The target is disease resistance protein RGA5-like isoform X1 from Diospyros lotus, possibly a single domain of it: MIRAGQDKKQRIVIKLTMKSPKDRSKAMTIATKAAVSGNVSVKFEGEEKDKLVVIGNRVDHTALMKLLRKKVDRHASLEEVKEVEDIPA

The starting antibody Fv, numbered sequentially along each chain, is: VH: EVQLVESGAEVKKPGSSVKVSCMASGGTYRYHTDSWVRQAPGQGLEWMGGINPNSGRTNYAQKFQGRVTITADASTSTVYMELSSLRSEDTAVYYCAREVIAVNGKEGVDGMGVWGQGTTVTVSS VL: QSALTQPASLSGSPGQSITISCSGSSSNIGDNDFVSWYQQHPGKAPKLIIYDVSNRPSGVSDRLSGSKSGTTASLTISGLQAEDEADYYCSSLDSNNNDVFGGGTKLTVL

Folding the sequences together gives this model.
Amino acid sequence: MIRAGQDKKQRIVIKLTMKSPKDRSKAMTIATKAAVSGNVSVKFEGEEKDKLVVIGNRVDHTALMKLLRKKVDRHASLEEVKEVEDIPA
Amino acid sequence: EVQLVESGAEVKKPGSSVKVSCMASGGTYRYHTDSWVRQAPGQGLEWMGGINPNSGRTNYAQKFQGRVTITADASTSTVYMELSSLRSEDTAVYYCAREVIAVNGKEGVDGMGVWGQGTTVTVSS
Amino acid sequence: QSALTQPASLSGSPGQSITISCSGSSSNIGDNDFVSWYQQHPGKAPKLIIYDVSNRPSGVSDRLSGSKSGTTASLTISGLQAEDEADYYCSSLDSNNNDVFGGGTKLTVL
Repeated sequence: MIRAGQDKKQRIVIKLTMKSPKDRSKAMTIATKAAVSGNVSVKFEGEEKDKLVVIGNRVDHTALMKLLRKKVDRHASLEEVKEVEDIPA
Repeated sequence: EVQLVESGAEVKKPGSSVKVSCMASGGTYRYHTDSWVRQAPGQGLEWMGGINPNSGRTNYAQKFQGRVTITADASTSTVYMELSSLRSEDTAVYYCAREVIAVNGKEGVDGMGVWGQGTTVTVSS
Repeated sequence: QSALTQPASLSGSPGQSITISCSGSSSNIGDNDFVSWYQQHPGKAPKLIIYDVSNRPSGVSDRLSGSKSGTTASLTISGLQAEDEADYYCSSLDSNNNDVFGGGTKLTVL
């Protein structure tokens, strides 16, 4: 039996202000570790590349936000969390 | 409105284990973390650990590492805390508490905004 | 011993202002803004009154305010009323991203 809803991928969008390439690297590392499974997509989007987009299964969004606010941007804000069926390709 | 309802009082002997439940009603599991916090008689609050029911990830205070296990059952909207190798010093009220992270400035606060009523666990020989 | 130090007790008269301190370190209060305050009346569960250093949840009086400076957080209650008589706990995240509570302050309104 497959656990419906718990196995769906989530798309999470976080607005970040990053001051250095080190901040971007920290954000990528934190986001990559937030998913329980190894299938996670992490990228920066938006016109100013200031939106961290995380797509993955069973993402620990609370730990993600706390670590980002602690280590990258104290004002990081969670803009979107939604379930998606599958990531194309 | 989310309400957290805990299981009833327990009396235990030293060396045994206790498992306290915390059932959520009227709420959602989407964007939250659940914690267990205890309070010995006349003493302060002590964080024991927490779980993100979505990811299944747990964190434990070092003092309780190895003795505490926190689990979640999404089908019943219930979180559990099991404390093993009980001693008289474990006599306390055990609270569950919930933090709901705000999305787009809505739906939550960054803190434990909802609490259960507390479960008294007494450890005596 | 708690990593966050609060005075064990404080007292004030109705109408006065009081400030409860919460002293931490560079590894908790000093390195993040996840500072919260909880109010607990006898026989009841704690209630969140301040989060993220200075924010009040809906329904919490504006007589309560929070701040921090360096490694110390402060809760100020202005215009003291009898209902403010309670235990108060500060909270922060430690270096392991785990919650930690202060030892608590018993506030008496005389």

All structures here are computed, and every effect on binding is a prediction drawn from them rather than a measurement.

The first variant carries heavy-chain R30Q, in CDR-H1, where the arginine makes no lasting contact with the target. Predicted binding is essentially unchanged, and the starting design remains the current lead. The glutamine does not engage the target either. A few neighboring contacts shift, but exchanging one polar side chain for another outside the contact surface appears to matter little.

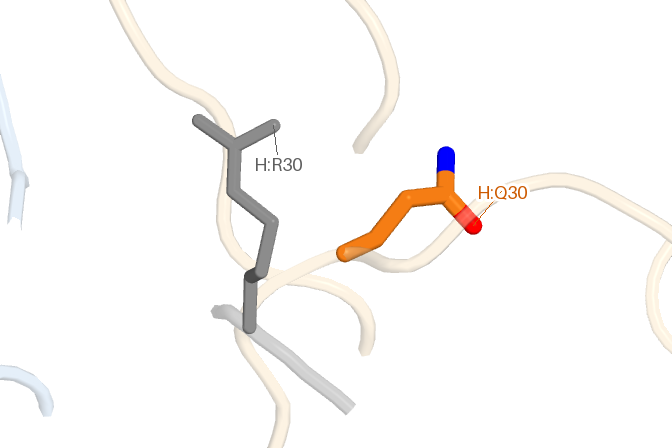
Heavy-chain R30Q is shown with the old binder laid onto the new pose, the old side chain gray and the new one orange; target residues, blue in the close-ups, are too distant to be drawn here. Each close-up shows one of several predicted models, with close polar atoms joined by dashes; the text goes by what most predictions agree on, which may be fewer bonds.

Heavy-chain N104D alters a CDR-H3 residue whose backbone hydrogen-bonds to the backbone of target L78, in a strand. The substitution is predicted to weaken binding greatly and is discarded. The modeled complex has no reliable pose, so no new contacts can be assigned. Aspartate could in principle make the same backbone bond, which points to its charge as the problem: the target strand continues with the acidic E79 and E80.

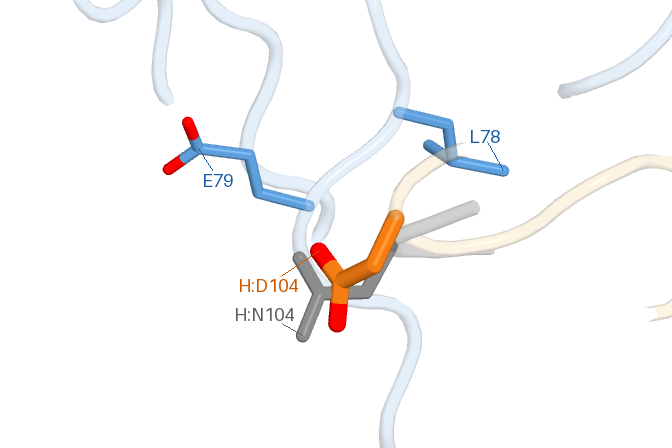
Heavy-chain N104D is shown with target L78 and E79.

The next variant combines heavy-chain N54Y with light-chain N97L. In CDR-H2, N54 hydrogen-bonds to target Q10 and the backbone of target V59; in CDR-L3, N97 rests against target L67, in a helix. The pair scores far above the current lead and takes its place.

Heavy-chain Y54 lies against target Q10 and R58, hydrogen-bonds to the backbone of target K8, and uses its own backbone to bond to R58. Light-chain L97 contacts target K66, L67 and K70. Tyrosine offers a broad ring with a polar tip, while leucine suits both another leucine and the hydrocarbon stems of lysines. Both plausibly bury more surface, although this comparison cannot divide the credit.

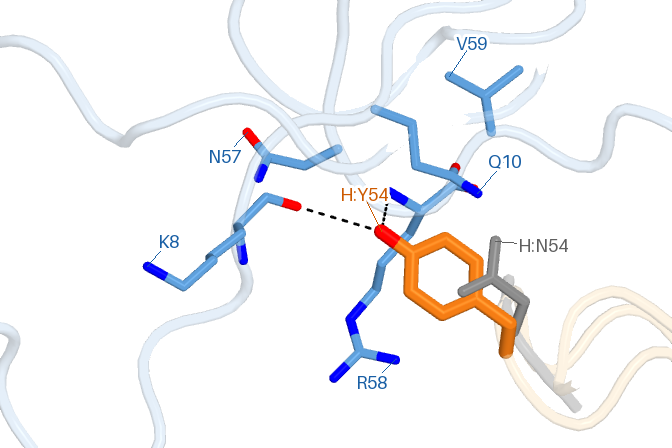
Heavy-chain N54Y is shown with target K8, Q10, N57, R58 and V59.

Heavy-chain N52D changes a CDR-H2 asparagine that sits against target D60 and hydrogen-bonds to it. This variant scores far below the current lead and is dropped. The aspartate still touches D60, but the hydrogen bond is gone and like charges now face each other. The side chains are almost the same shape, so the likely cause is the replacement of a hydrogen-bond donor with a repelling carboxylate.

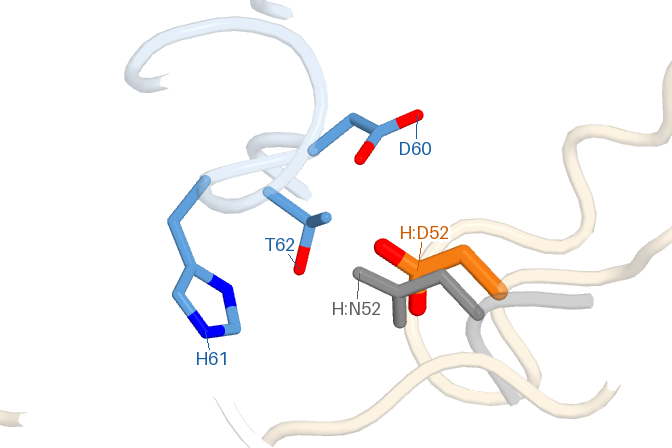
Heavy-chain N52D is shown with target D60, H61 and T62.

In CDR-L1, light-chain N28G removes a side chain that only grazes target K70. The model predicts weaker binding, so the asparagine stays. Glycine makes no persistent contact, and nearby light-chain D31 loses its hold on K70, although some contacts form elsewhere. Because the asparagine touched so little, the effect may be indirect, with glycine loosening the loop that presents other residues to the target.

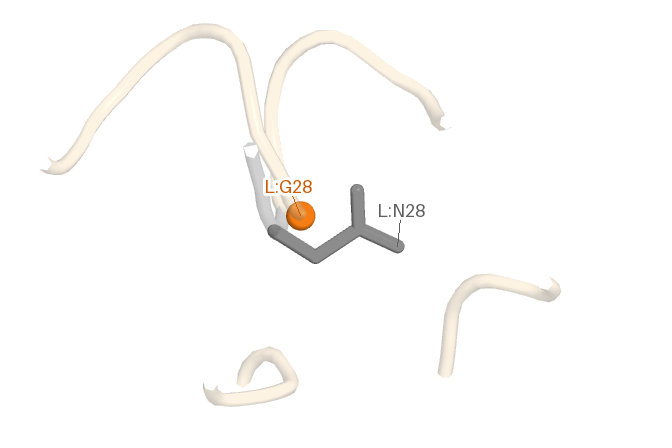
Light-chain N28G is shown with the old binder laid onto the new pose and no target residue near enough to draw.

Heavy-chain N52S is next paired with light-chain D52E. The asparagine is the one that packs against and bonds to target D60, while the CDR-L2 aspartate just brushes target R69. Together the substitutions are predicted to weaken binding, and neither is kept.

Heavy-chain S52 retains a hydrogen bond to D60 but loses the packing. Light-chain E52 forms a salt bridge with R69, and light-chain D31 loses contact with target K70. Serine may be too small to fill the asparagine's place, but the loss cannot be assigned to one substitution.

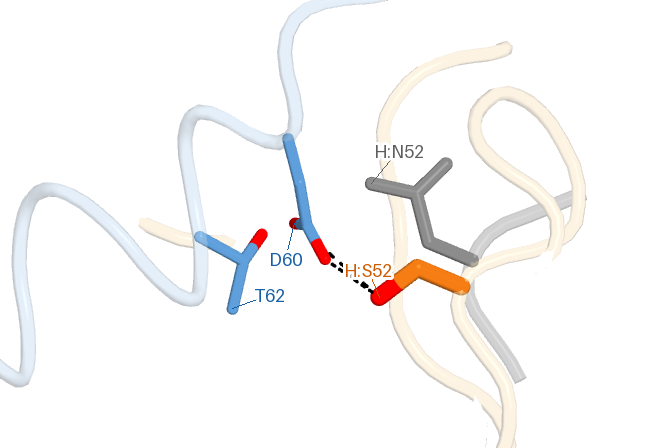
Heavy-chain N52S is shown with target D60 and T62.

Heavy-chain Y31I replaces a CDR-H1 tyrosine that, in the current lead, lies against target Q10, H61 and V81. The substitution is predicted to strengthen binding, and this variant becomes the current lead.

Isoleucine keeps the contacts with H61 and V81 and gives up Q10. Around it, heavy-chain T33 settles against target T62 and heavy-chain Y54 against H61, while some contacts along the target's L78 to E83 stretch disappear. A compact hydrophobic side chain may cover this patch adequately while letting its neighbors fit more closely.

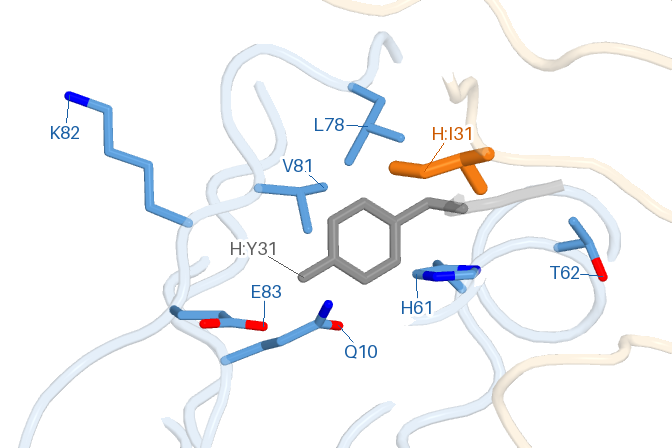
Heavy-chain Y31I is shown with target Q10, H61, T62, L78, V81, K82 and E83.

Heavy-chain D110G, in CDR-H3, is then combined with light-chain D52E. Both aspartates now form salt bridges with target R69. The variant scores about level with the current lead, which is retained. Glycine makes no stable contact, but the glutamate maintains its bridge, and the backbone of light-chain D94 gains a hydrogen bond to target K70. One acidic partner may be enough for R69, though the substitutions could also offset each other.

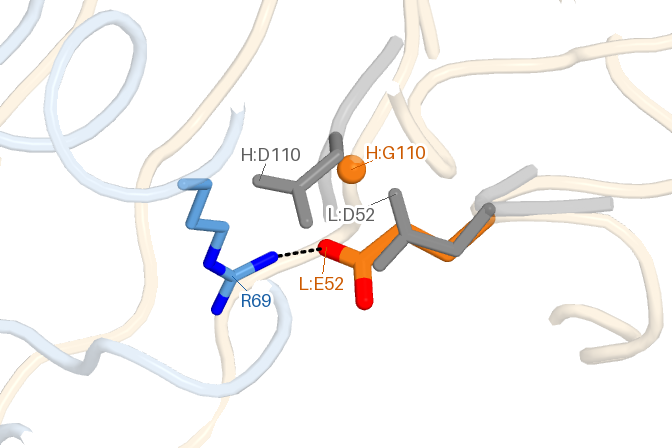
Light-chain D52E and heavy-chain D110G are shown with target R69.

The heavy-chain pair P53S/V103I changes a CDR-H2 proline with no regular target contact and a CDR-H3 valine that rests on target L78. Predicted binding is much weaker, and the pair is set aside.

S53 touches target M1, and I103 spreads across target L78, E79 and V81. However, heavy-chain I31, T33 and Y54 lose their packing against target V81, T62 and H61, respectively. Removing the proline may relax CDR-H2, or the larger isoleucine may shift the fit. In either case, added contacts at the substituted positions do not guarantee a better interface overall.

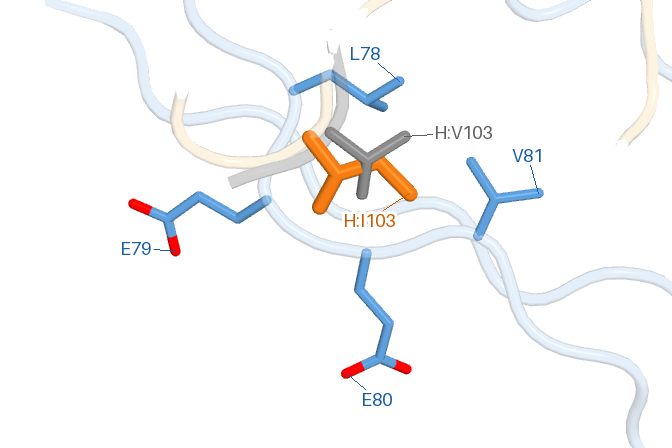
Heavy-chain V103I is shown with target L78, E79, E80 and V81.

Light-chain N32S shortens a CDR-L1 residue that has only a marginal contact with target K70. It scores above the current lead and is carried forward. Serine packs against K70, as light-chain F34 now does too, and the backbone of light-chain L93 hydrogen-bonds to the same lysine. The smaller side chain probably allows the light-chain loops to close around K70.

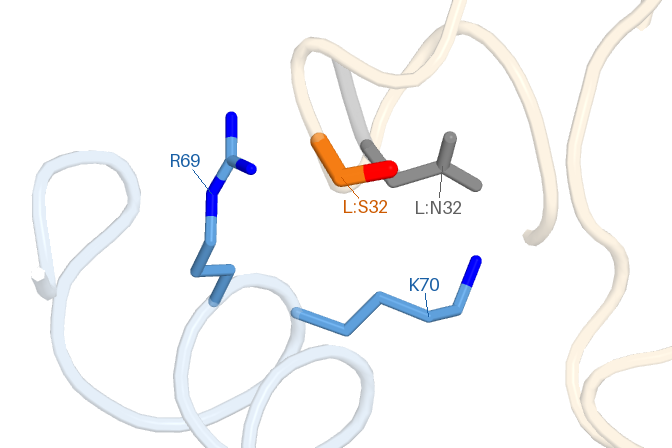
Light-chain N32S is shown with target R69 and K70.

Light-chain L97N restores the original asparagine in place of a leucine that now contacts target A63, K66 and L67. The reversion is predicted to weaken binding, so leucine is retained. Asparagine hydrogen-bonds to target K70 but gives up the packing along the helix, and several hydrogen bonds elsewhere are lost. This single substitution supports a contribution from L97 itself, most likely because a nonpolar side chain suits this face of the helix.

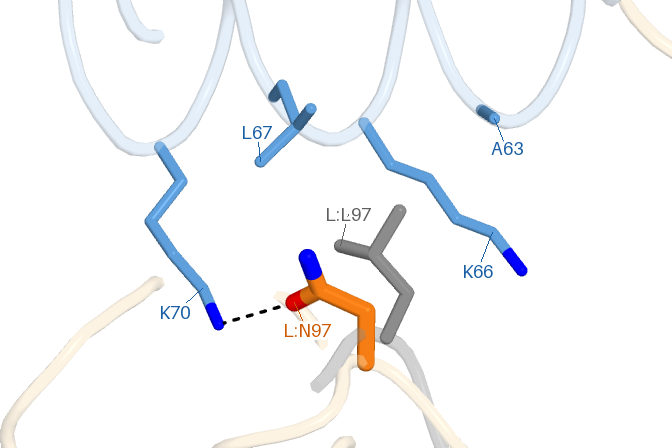
Light-chain L97N is shown with target A63, K66, L67 and K70.

Light-chain D33N neutralizes a CDR-L1 aspartate that forms a salt bridge with target R74, in a loop. The prediction shows no appreciable change, and the current lead stands. Asparagine still touches R74, although that bridge and the one between light-chain D52 and target R69 both disappear. These charge pairs seem to add little, perhaps because water competes for them.

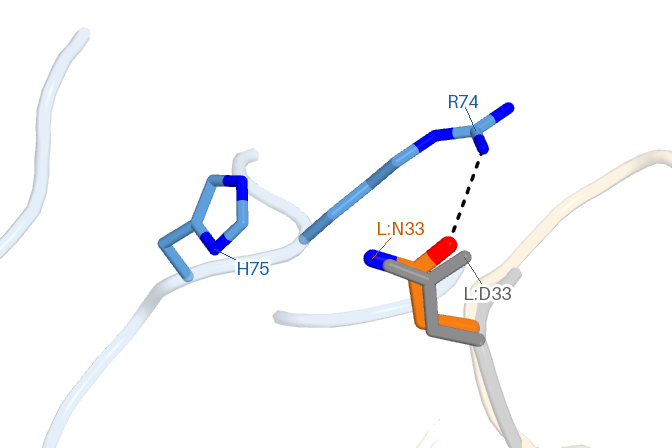
Light-chain D33N is shown with target R74 and H75.

Another variant joins heavy-chain Y54N to light-chain D31I. The tyrosine packs against target Q6, Q10, R58 and H61 and hydrogen-bonds with Q6, Q10 and R58; the aspartate forms a salt bridge with target K70. The combination falls far below the current lead in score and is not adopted.

Heavy-chain N54 bonds to target Q10 and the V59 backbone, but packs only against H61. Light-chain I31 touches K70 without pairing with its charge, and light-chain S27, F34 and L93 lose their contacts with that lysine. Both regions are disturbed, so the result is consistent with a role for the tyrosine without isolating it.

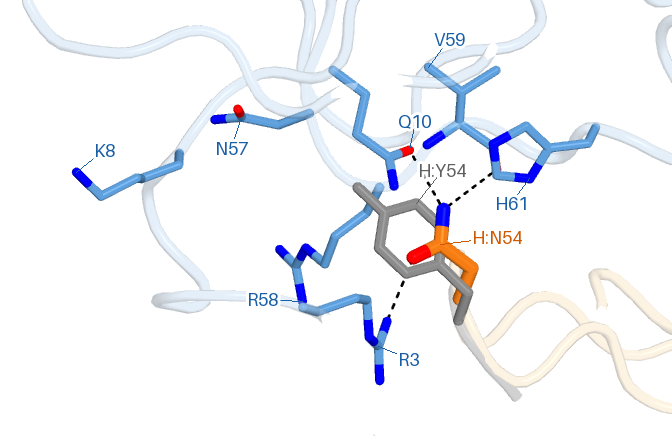
Heavy-chain Y54N is shown with target R3, K8, Q10, N57, R58, V59 and H61.

Heavy-chain N104Q lengthens the residue whose backbone pairs with target L78. Binding is predicted to stay about the same, and asparagine remains in the current lead. Glutamine preserves the backbone bond, packs against target E79 and hydrogen-bonds to its backbone, with no evident net benefit. Tolerance of a longer neutral amide supports the inference that aspartate fared poorly here because of its charge.

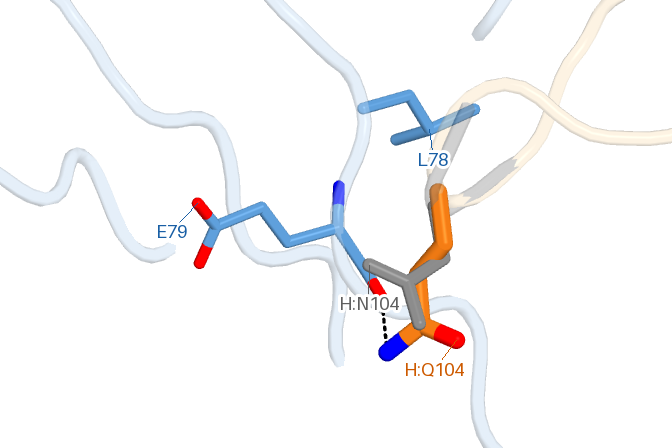
Heavy-chain N104Q is shown with target L78 and E79.

Heavy-chain T33E is combined with light-chain D33Y, replacing a threonine that rests on target T62 and the aspartate that pairs with target R74. The variant scores roughly the same as the current lead and is not carried forward. The glutamate packs against T62, hydrogen-bonds to it and forms a salt bridge with target K66, while the tyrosine lies against R74 and hydrogen-bonds to it. The contacts alone do not explain why these additions bring no gain.

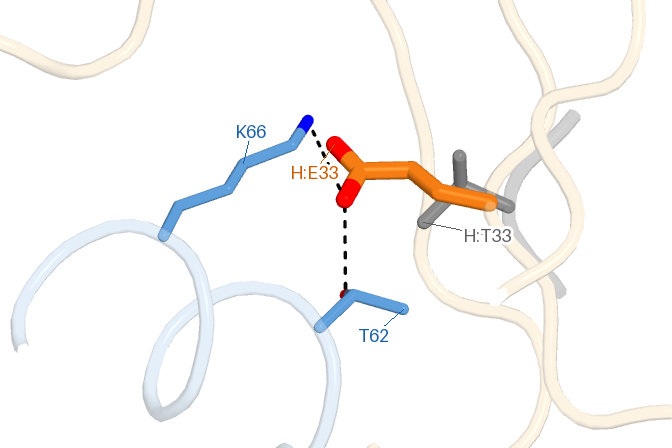
Heavy-chain T33E is shown with target T62 and K66.

The best design overall carries heavy-chain Y31I/N54Y and light-chain N32S/N97L. It scores far above the starting antibody, and its interface is modeled with confidence. Its sequence is: VH: EVQLVESGAEVKKPGSSVKVSCMASGGTYRIHTDSWVRQAPGQGLEWMGGINPYSGRTNYAQKFQGRVTITADASTSTVYMELSSLRSEDTAVYYCAREVIAVNGKEGVDGMGVWGQGTTVTVSS VL: QSALTQPASLSGSPGQSITISCSGSSSNIGDSDFVSWYQQHPGKAPKLIIYDVSNRPSGVSDRLSGSKSGTTASLTISGLQAEDEADYYCSSLDSNLNDVFGGGTKLTVL

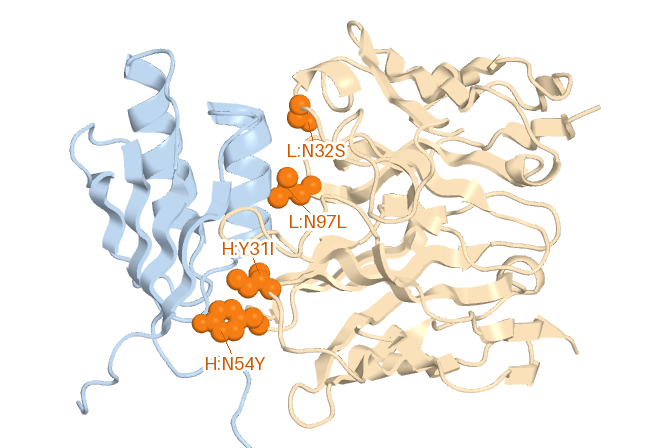
The whole final complex is shown with the target pale blue, the binder pale orange and the side chains that differ from the start as orange spheres.

The predictions favor a binder that fits closely along the target's D60 to K70 stretch and the neighboring strands and loops. On the heavy chain, they favor a compact hydrophobic residue at position 31 against target H61 and V81, and asparagine at 52 as a neutral donor to target D60. Tyrosine at 54 covers target Q6, Q10, R58 and H61, though it was only ever changed alongside another residue. A neutral amide suits position 104, where the backbone pairs with target L78. On the light chain, they favor leucine at 97 against target A63, K66 and L67, and a small serine at 32 beside target K70.

Acidic binder residues complement target K66, R69, K70 and R74, but the bridge to R74 appears dispensable, and added polar contacts do not reliably improve predicted binding. The predictions argue against aspartate at heavy-chain 52 or 104, near the target's own acidic residues, and against glycine at light-chain 28. They also disfavor the combinations heavy-chain P53S/V103I, heavy-chain N52S with light-chain D52E, and heavy-chain Y54N with light-chain D31I.